Client: The target is a response regulator transcription factor from Actinomycetes.

Target sequence: MIFGPSIARRVDALLSGGPEDLPNLPFPQLTDREREVLDLIAAGLANPQICDKLGLAVKTVGNHISSIFAKLQVADRAQAIVRARDAGLGR

Starting nanobody, numbered sequentially: QVQLQESGGGLVQPGGSLRLSCAASGSSVKLNIMGWYRQAPGKQRELVAAILSSGGTYYADSVKGRFTISRDNAKNTVYLQMNSLKPEDTAVYYCTAYTGLLRKAYWGQGTQVTVSS

This is the structural model for those sequences.
């Protein structure tokens, strides 16, 4: 549980730094809600679990998923999972 | 959107103790980092302590051995136990949190801690 000096500086930058100090946001074309849905898809959750976790209706989750697939230009859930996990989501 | 609500501040005598709490609400996103900053009048804001969701901790040298940060991940709540308080600890204490998913940091409104005779 020991922070080295470089980790402490990074924590300070993430909490209080300006925009140029933050890591690039993966999938900048997605809304925050779409990013949350994609994260859960990449974590292996099925749509009902996503609805429960985010407090969203089934239709709403379906609409988000359709929008995610279009924006990422992927054909199916498996492709979306690969793209998302390669970008660090689903962890 | 995540909202952070601090509590537990107040007036205490030198040598005394206070426990600050900060509850996160408004979203279920994972908060990878939670922490506390403080700012005294006329001084720069400083990071006092931070805790990762994995349990790793950081403390500023000025508070090591006196302050303890902890978190309850199920409640999305972070705590700062402040012991052996000194007048130099007088400041507004801000709860902060960061989510890597959205690359966003969040700040509470602050709670005043005053250490005075």
């Amino acid at each position: 549980m020991i922070f080295g000096p470089s980790i402490a500086r990074r924590v300070d930058a993430l909490l209080s730094g300006g925009p140029e100090d933050l890591p690039n946001l993966p999938f900048p074309q997605l809304t925050d809600r779409e990013r949350e849905v994609l994260d859960l898809i990449a974590a292996g959750l099925a749509n009902p679990q996503i609805c429960d976790k985010l407090g969203l209706a089934v239709k709403t989750v379906g609409n988000h998923i359709s929008s995610i697939f279009a924006k990422l230009q992927v054909a199916d859930r498996a492709q979306a999972i690969v793209r998302a996990r390669d970008a660090g989501l689903g962890r | 959107q995540v909202q952070l609500q601090e509590s537990g501040g107040g007036l205490v005598q030198p040598g005394g103790s206070l426990r600050l709490s900060c509850a996160a609400s408004g979203s279920s996103v994972k908060l990878n980092i939670m922490g506390w900053y403080r700012q005294a009048p006329g001084k720069q804001r400083e990071l006092v302590a931070a805790i990762l969701s994995s349990g790793g901790t950081y403390y500023a040298d000025s508070v090591k051995g006196r302050f303890t940060i902890s978190r309850d991940n199920a409640k999305n709540t972070v705590y700062l136990q402040m012991n052996s308080l000194k007048p130099e600890d007088t400041a507004v204490y801000y709860c902060t949190a960061y989510t890597g998913l959205l690359r966003k940091a969040y700040w509470g409104q602050g709670t005043q801690v005053t250490v005075s005779s």

Consultant: Every structure and outcome here is computed rather than measured, with each effect coming from a comparison of predicted interfaces.

Client: The first mutant changes the nanobody's serine 54 to asparagine, glycine 100 to phenylalanine and alanine 105 to lysine. How does it fare?

Consultant: It comes out far behind in the prediction, so the starting design remains the incumbent, our best so far. There, Ala105 rests against target Leu15, while Ser54 and Gly100 have no stable partner. The mutant cannot be placed reliably, leaving no contacts to explain the loss.

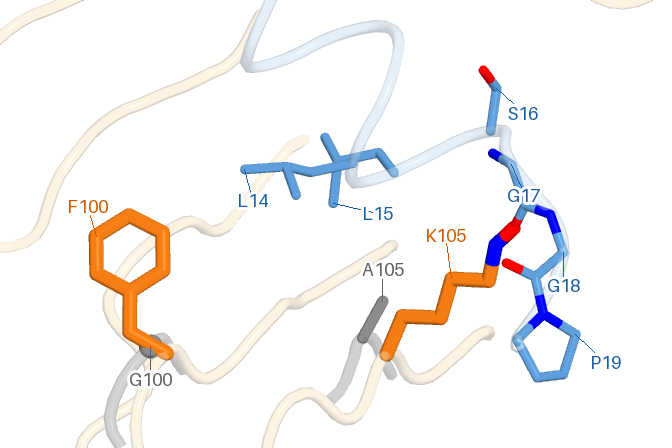
Alanine 105 to lysine and glycine 100 to phenylalanine near target Leu14 through Pro19, with old side chains gray, new ones orange and target residues blue. Dashes in these pictures mark polar contacts in a single prediction; the text goes by what most predictions agree on, which may be fewer bonds.

Client: What about tyrosine 58 to histidine with tyrosine 98 to leucine?

Consultant: That pair falls far behind and is dropped. The binder's Tyr58 lies against target Phe3 and Ala8, and its Tyr98 against target Leu14. No dependable binding mode emerges for the mutant. Disturbing two hydrophobic patches may be the cause, though either substitution could be responsible.

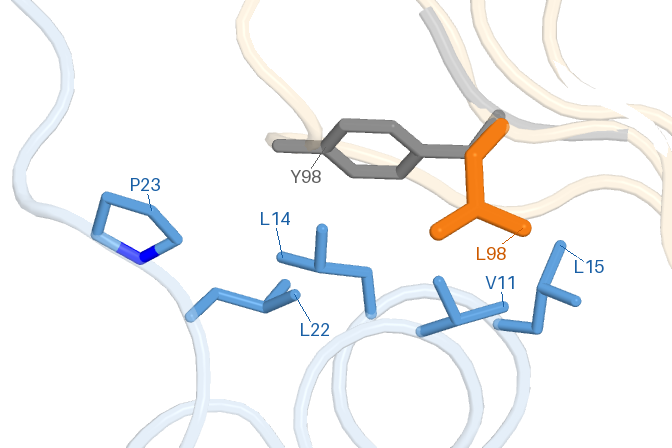
Tyrosine 98 to leucine, overlaid on the earlier pose, near target Leu14, Leu22 and Pro23.

Client: And lysine 30 to arginine with glycine 100 to phenylalanine?

Consultant: The prediction puts it about level, and the incumbent stays. Lys30 only grazes target Arg91, whereas Arg30 hydrogen-bonds to its backbone. Phe100 gains a contact with target Leu14, but the binder's Ile33 loses its own, so the ring may simply trade one contact for another.

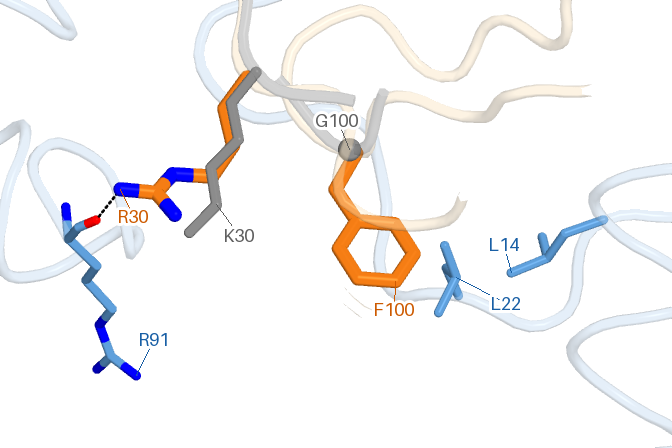
Glycine 100 to phenylalanine and lysine 30 to arginine, with target Leu14, Leu22 and Arg91.

Client: How does threonine 96 to serine do alongside leucine 101 to phenylalanine?

Consultant: It comes out far behind. In CDR3, Thr96 just brushes target Leu15, while Leu101 nestles among target Arg35, Glu36, Asp39 and Leu89. A rigid ring may fit that site poorly, but the mutant has no trustworthy placement to confirm it. Neither substitution is kept.

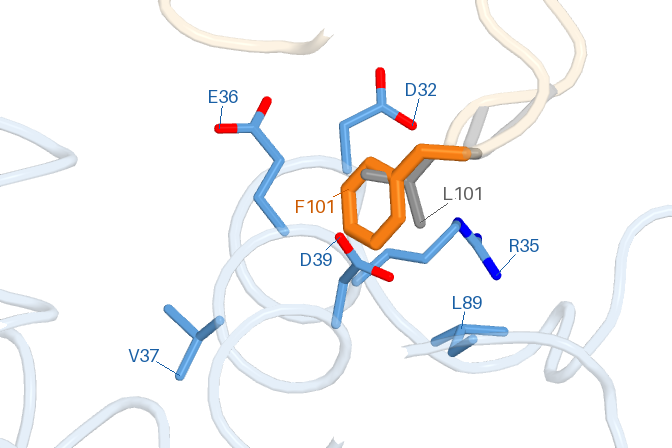
Leucine 101 to phenylalanine, overlaid on the earlier pose, among target Arg35, Glu36, Asp39 and Leu89.

Client: What happens with lysine 30 to arginine, threonine 57 to leucine and tyrosine 58 to valine?

Consultant: They finish roughly even with the incumbent, which stands. In CDR2, Thr57 hardly reaches the target, but Leu57 lies against target Ile2 and forms backbone-to-backbone hydrogen bonds with Met1 and Phe3. Val58 keeps the tyrosine's partners, and Arg30 only skims target Arg91. The binder's Arg103 loses its hydrogen bond to target Asn24, perhaps offsetting the gains.

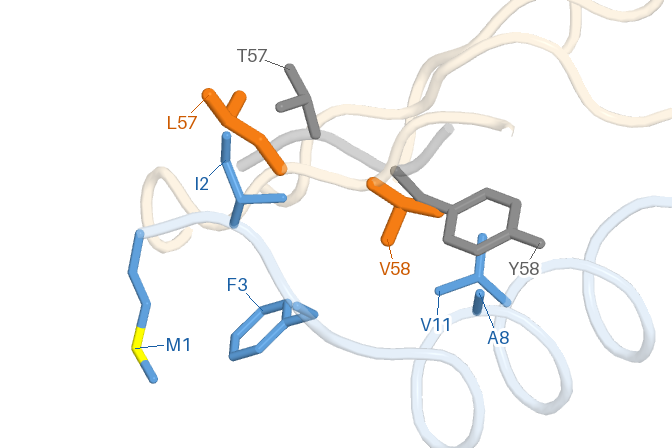
Threonine 57 to leucine and tyrosine 58 to valine beside target Met1, Ile2, Phe3 and Ala8.

Client: Suppose threonine 57 to leucine and tyrosine 58 to valine come with alanine 105 to lysine.

Consultant: This mutant comes out ahead in the prediction and becomes the incumbent. Leu57 again pairs with the target's N-terminal backbone. Where Ala105 meets only target Leu15, Lys105 also reaches Leu22 and hydrogen-bonds to the backbone of Leu14 and Gly17. Lysine's long hydrocarbon stem suits leucines, and its amine suits carbonyls. It plausibly helps in this combination, although the first mutant carries it too.

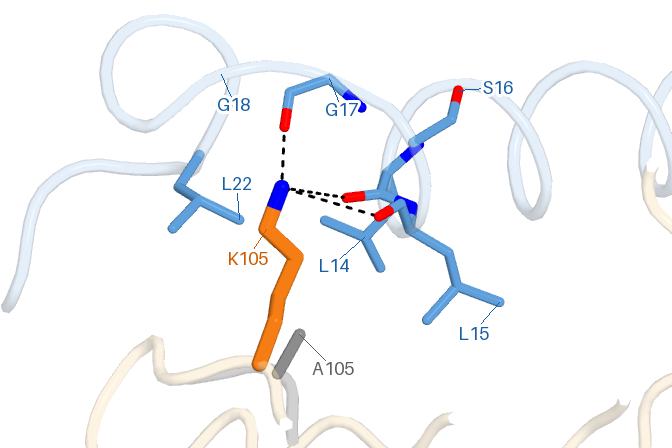
Alanine 105 to lysine with target Leu14, Leu15, Gly17 and Leu22.

Client: From there, what of lysine 30 to arginine plus arginine 103 to glycine?

Consultant: It moves ahead, and both substitutions carry forward. Arg30 turns a marginal contact with target Arg91 into packing and a hydrogen bond to its backbone. Gly103 gives up arginine's hydrogen bonds to target Pro23 and Asn24, yet the binder's Leu101 gains a backbone hydrogen bond to target Arg35. Glycine may let CDR3 settle better, though its share is not isolated.

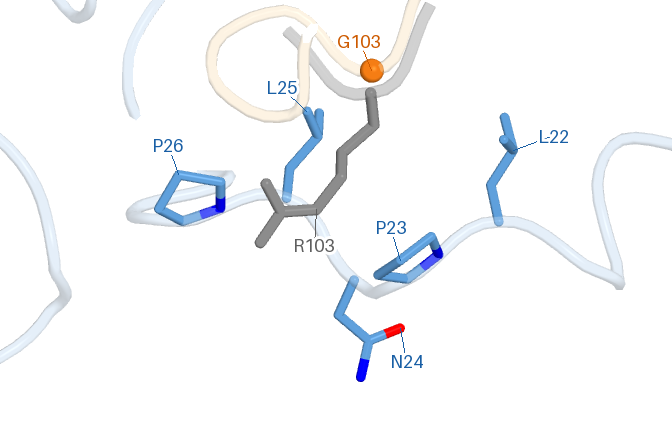
Arginine 103 to glycine beside target Leu22 through Pro26.

Client: How about isoleucine 33 to proline, alanine 50 to glutamate and valine 58 to glycine?

Consultant: The prediction leaves that far behind, without a credible complex. The incumbent's Ile33 covers target Leu14 and Leu15, its Val58 meets target Phe3 and Ala8, and its Ala50 sits at the edge of target Val11. Stripping nonpolar side chains while adding a charge probably suits this greasy surface badly.

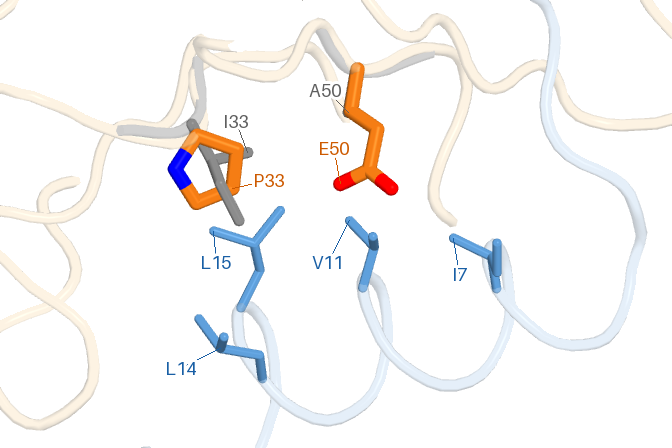
Isoleucine 33 to proline and alanine 50 to glutamate, overlaid on the earlier pose, near target Val11, Leu14 and Leu15.

Client: And valine 58 to isoleucine with leucine 102 to arginine?

Consultant: Far behind as well. Val58 touches target Phe3 and Ala8, and Leu102 leans on target Asp32. Arginine might seem a natural partner for that aspartate, but no reliable arrangement appears. Since position 58 accepts both tyrosine and valine, I suspect the arginine, without being able to clear the isoleucine.

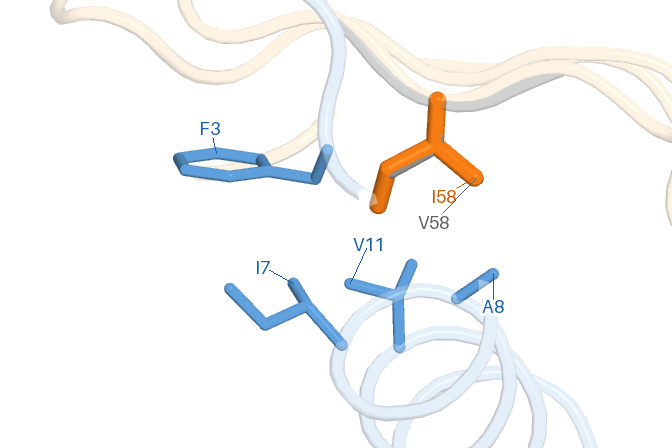
Valine 58 to isoleucine, overlaid on the earlier pose, near target Phe3, Ile7, Ala8 and Val11.

Client: What does isoleucine 33 to tryptophan do with leucine 102 to lysine?

Consultant: It lands far behind the incumbent, and its position on the target is uncertain. Tryptophan may be too bulky where Ile33 meets target Leu14 and Leu15. Alternatively, the contact with target Asp32 may depend on leucine's shape, which a flexible, charged lysine cannot copy.

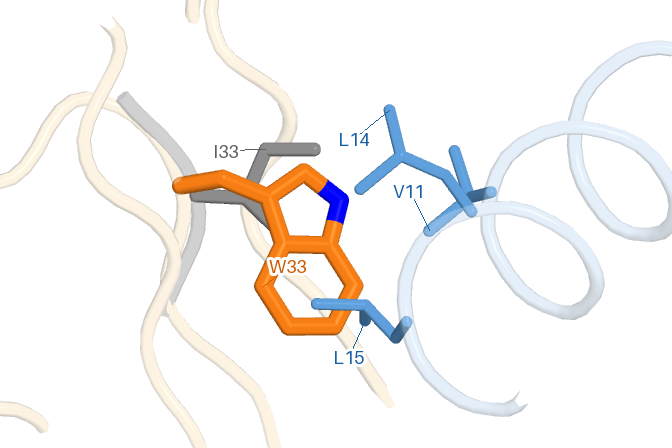
Isoleucine 33 to tryptophan, overlaid on the earlier pose, against target Val11, Leu14 and Leu15.

Client: Take leucine 101 to aspartate and leucine 102 to glutamate.

Consultant: That mutant comes out far behind in the prediction, with no convincing fit. Between them, the two leucines lie against target Asp32, Glu36 and Asp39. Carboxylates there would probably be repelled despite the nearby target Arg35, and would sacrifice nonpolar packing too.

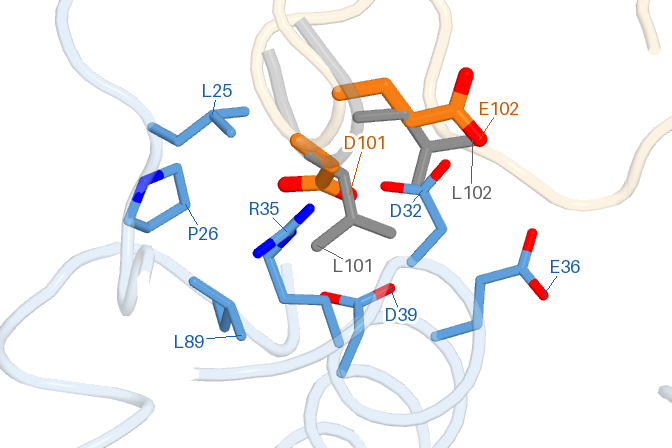
Leucine 101 to aspartate and leucine 102 to glutamate, overlaid on the earlier pose, near target Asp32, Arg35, Glu36 and Asp39.

Client: What if glycine 100 to proline accompanies leucine 101 to aspartate?

Consultant: The incumbent stays far ahead. Its Gly100 only grazes target Leu25 and Pro26, but proline could restrict the loop, and Asp101 again brings negative charge toward target Glu36 and Asp39. Both are inferences, since the mutant finds no well-defined placement.

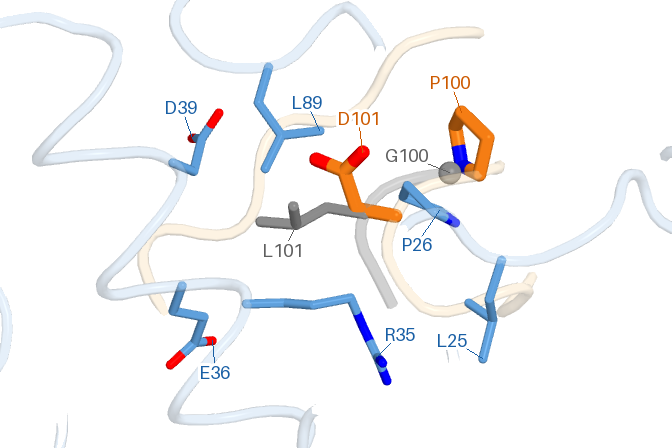
Leucine 101 to aspartate and glycine 100 to proline, overlaid on the earlier pose, near target Pro26, Glu36 and Asp39.

Client: How do arginine 30 to lysine and glycine 103 to leucine fare?

Consultant: They come out far behind and are discarded. Leu103 makes fuller contact than glycine, against target Leu22, Pro23 and Leu25. However, position 30 loses its hydrogen bond to target Arg91, Leu101 loses its bond to target Arg35, and Ile33 and Tyr98 part from target Leu14 and Pro23, respectively. A local gain seems to come at the expense of the wider fit.

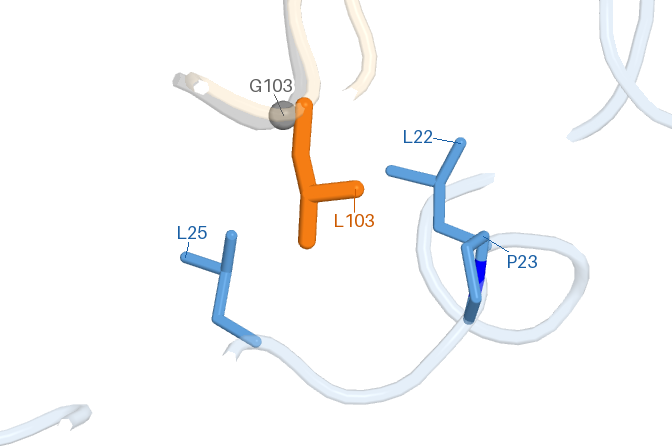
Glycine 103 to leucine with target Leu22, Pro23 and Leu25.

Client: What about serine 28 to valine with glycine 100 to phenylalanine?

Consultant: The prediction puts this mutant ahead, making it the incumbent. In CDR1, Ser28 contacts target Lys53, whereas Val28 meets target Leu54. Phe100 rests on target Pro26, which glycine scarcely reaches. Both new pairings are nonpolar, and aromatic rings often stack well on proline, so either could supply the gain.

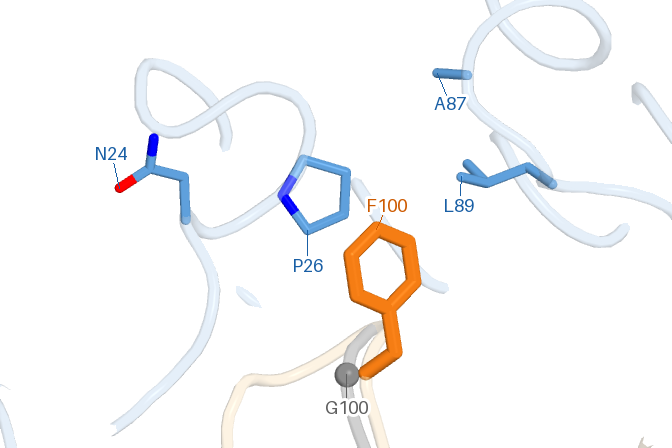
Glycine 100 to phenylalanine near target Asn24, Pro26, Ala87 and Leu89.

Client: And valine 29 to threonine with serine 53 to aspartate?

Consultant: It comes out about level and is not adopted. Thr29 lacks valine's contact with target Glu36, and position 53 has no lasting partner either way. A close approach of like charges, binder Arg30 and target Arg91, also disappears, so small effects may cancel.

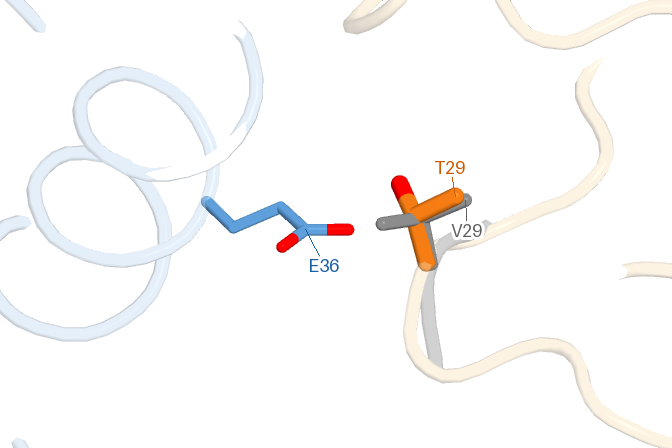
Valine 29 to threonine beside target Glu36.

Client: Consider arginine 30 to aspartate, leucine 101 to aspartate and lysine 105 to tryptophan.

Consultant: That falls far behind, with no reliable binding mode. Asp30 could in principle complement target Arg91, but Asp101 again replaces a leucine seated among acidic residues. Tryptophan is also unlikely to reproduce lysine's hydrogen bonds to target Leu14 and Gly17. The three effects cannot be separated.

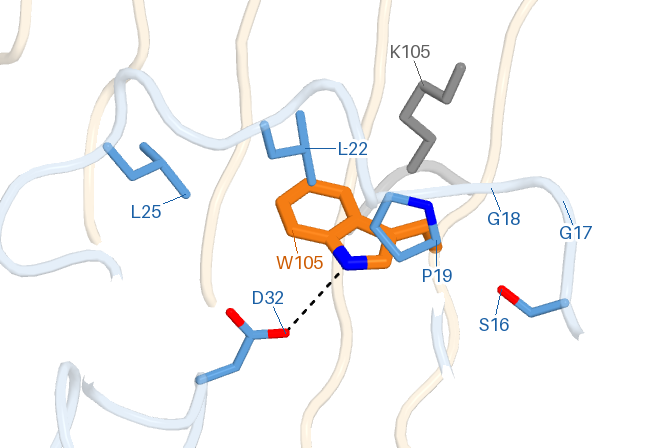
Lysine 105 to tryptophan near target Gly17, Leu22, Leu25 and Asp32.

Client: What comes of glycine 56 to tryptophan and leucine 57 to valine?

Consultant: They end up far behind in the prediction, and the complex is poorly defined. Gly56 sits just off target Met1 and Phe3, whose backbone pairs with that of binder Leu57. A large ring next door, or a shorter branched side chain at 57, might upset this pairing.

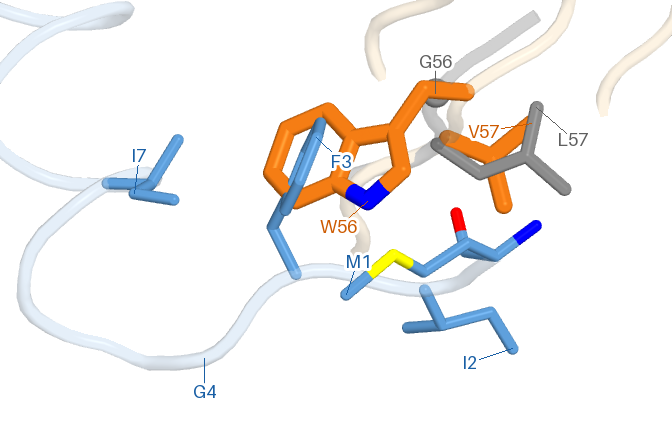
Glycine 56 to tryptophan and leucine 57 to valine, overlaid on the earlier pose, near target Met1 through Gly4.

Client: And leucine 57 to phenylalanine, phenylalanine 100 to proline and leucine 102 to arginine?

Consultant: This mutant trails far behind. It replaces the side chains that meet target Ile2, Pro26 and Asp32, respectively, and its own contacts cannot be trusted. Every mutant placing a charge at 102 has fared poorly, though always alongside other substitutions.

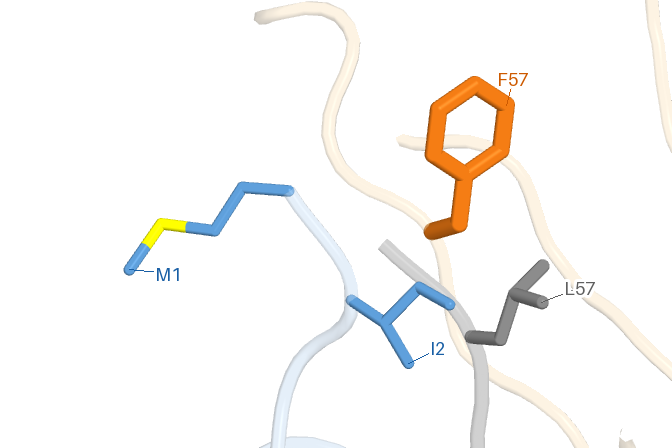
Leucine 57 to phenylalanine beside target Met1 and Ile2.

Client: How does tyrosine 59 to phenylalanine do with phenylalanine 100 to serine?

Consultant: It comes out behind, so the incumbent holds. Phe59 preserves tyrosine's contact with target Ile2, but Ser100 only brushes target Leu25 and Pro26, and binder Tyr98 loses target Pro23. The missing ring at 100 is the likelier cause.

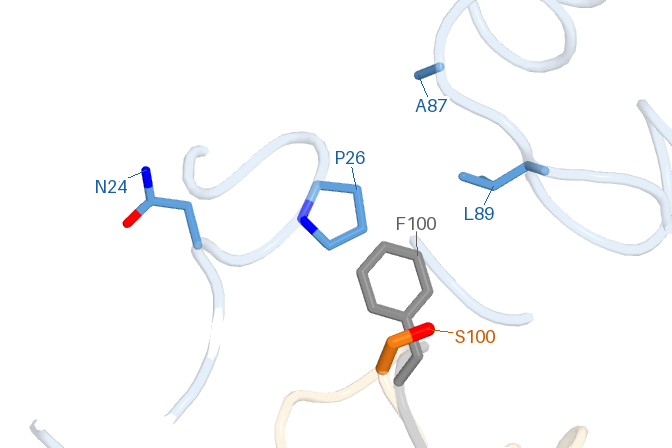
Phenylalanine 100 to serine near target Asn24, Pro26, Ala87 and Leu89.

Client: Which design is best overall?

Consultant: The incumbent with Val28, Arg30, Leu57, Val58, Phe100, Gly103 and Lys105. It comes out far ahead of the start in the prediction, with a confidently modelled interface.

Its sequence: QVQLQESGGGLVQPGGSLRLSCAASGSVVRLNIMGWYRQAPGKQRELVAAILSSGGLVYADSVKGRFTISRDNAKNTVYLQMNSLKPEDTAVYYCTAYTFLLGKKYWGQGTQVTVSS

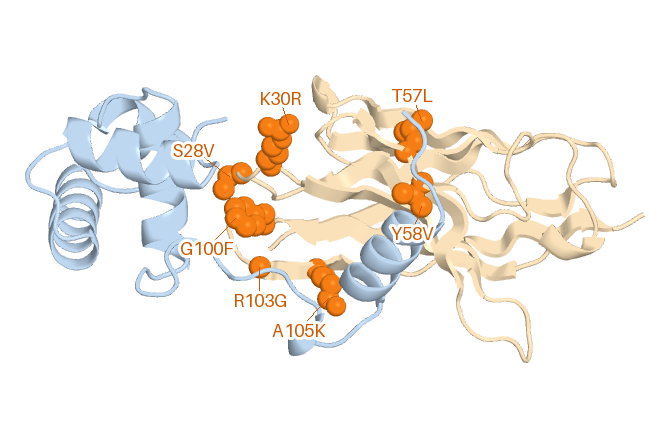
The whole final complex, with the target pale blue, the binder pale orange and side chains that differ from the start as orange spheres.

Client: So what does this target want from a binder?

Consultant: The predictions favor nonpolar packing supported by hydrogen bonds to the target's backbone. In CDR2, that means leucine at 57 along the target's N-terminus, valine at 58 against target Phe3 and Ala8, and an aromatic ring at 59 on target Ile2. The target's Leu14 and Leu15 patch is covered by binder Ile33, Tyr37, Thr96, Tyr98 and Lys105, with Tyr37 also hydrogen-bonding to target Asp12. The binder's Val28 and Arg30 reach target Leu54 and Arg91.

In CDR3, they favor a ring at 100 against target Pro26, leucines at 101 and 102 on the acidic helix, glycine at 103, and Lys104 in a salt bridge with target Asp32. They disfavor mutants with aspartate or phenylalanine at 101, charge at 102, proline at 33 or 100, or tryptophan at 33, 56 or 105. Because the substitutions come in groups, each single-position preference remains an inference.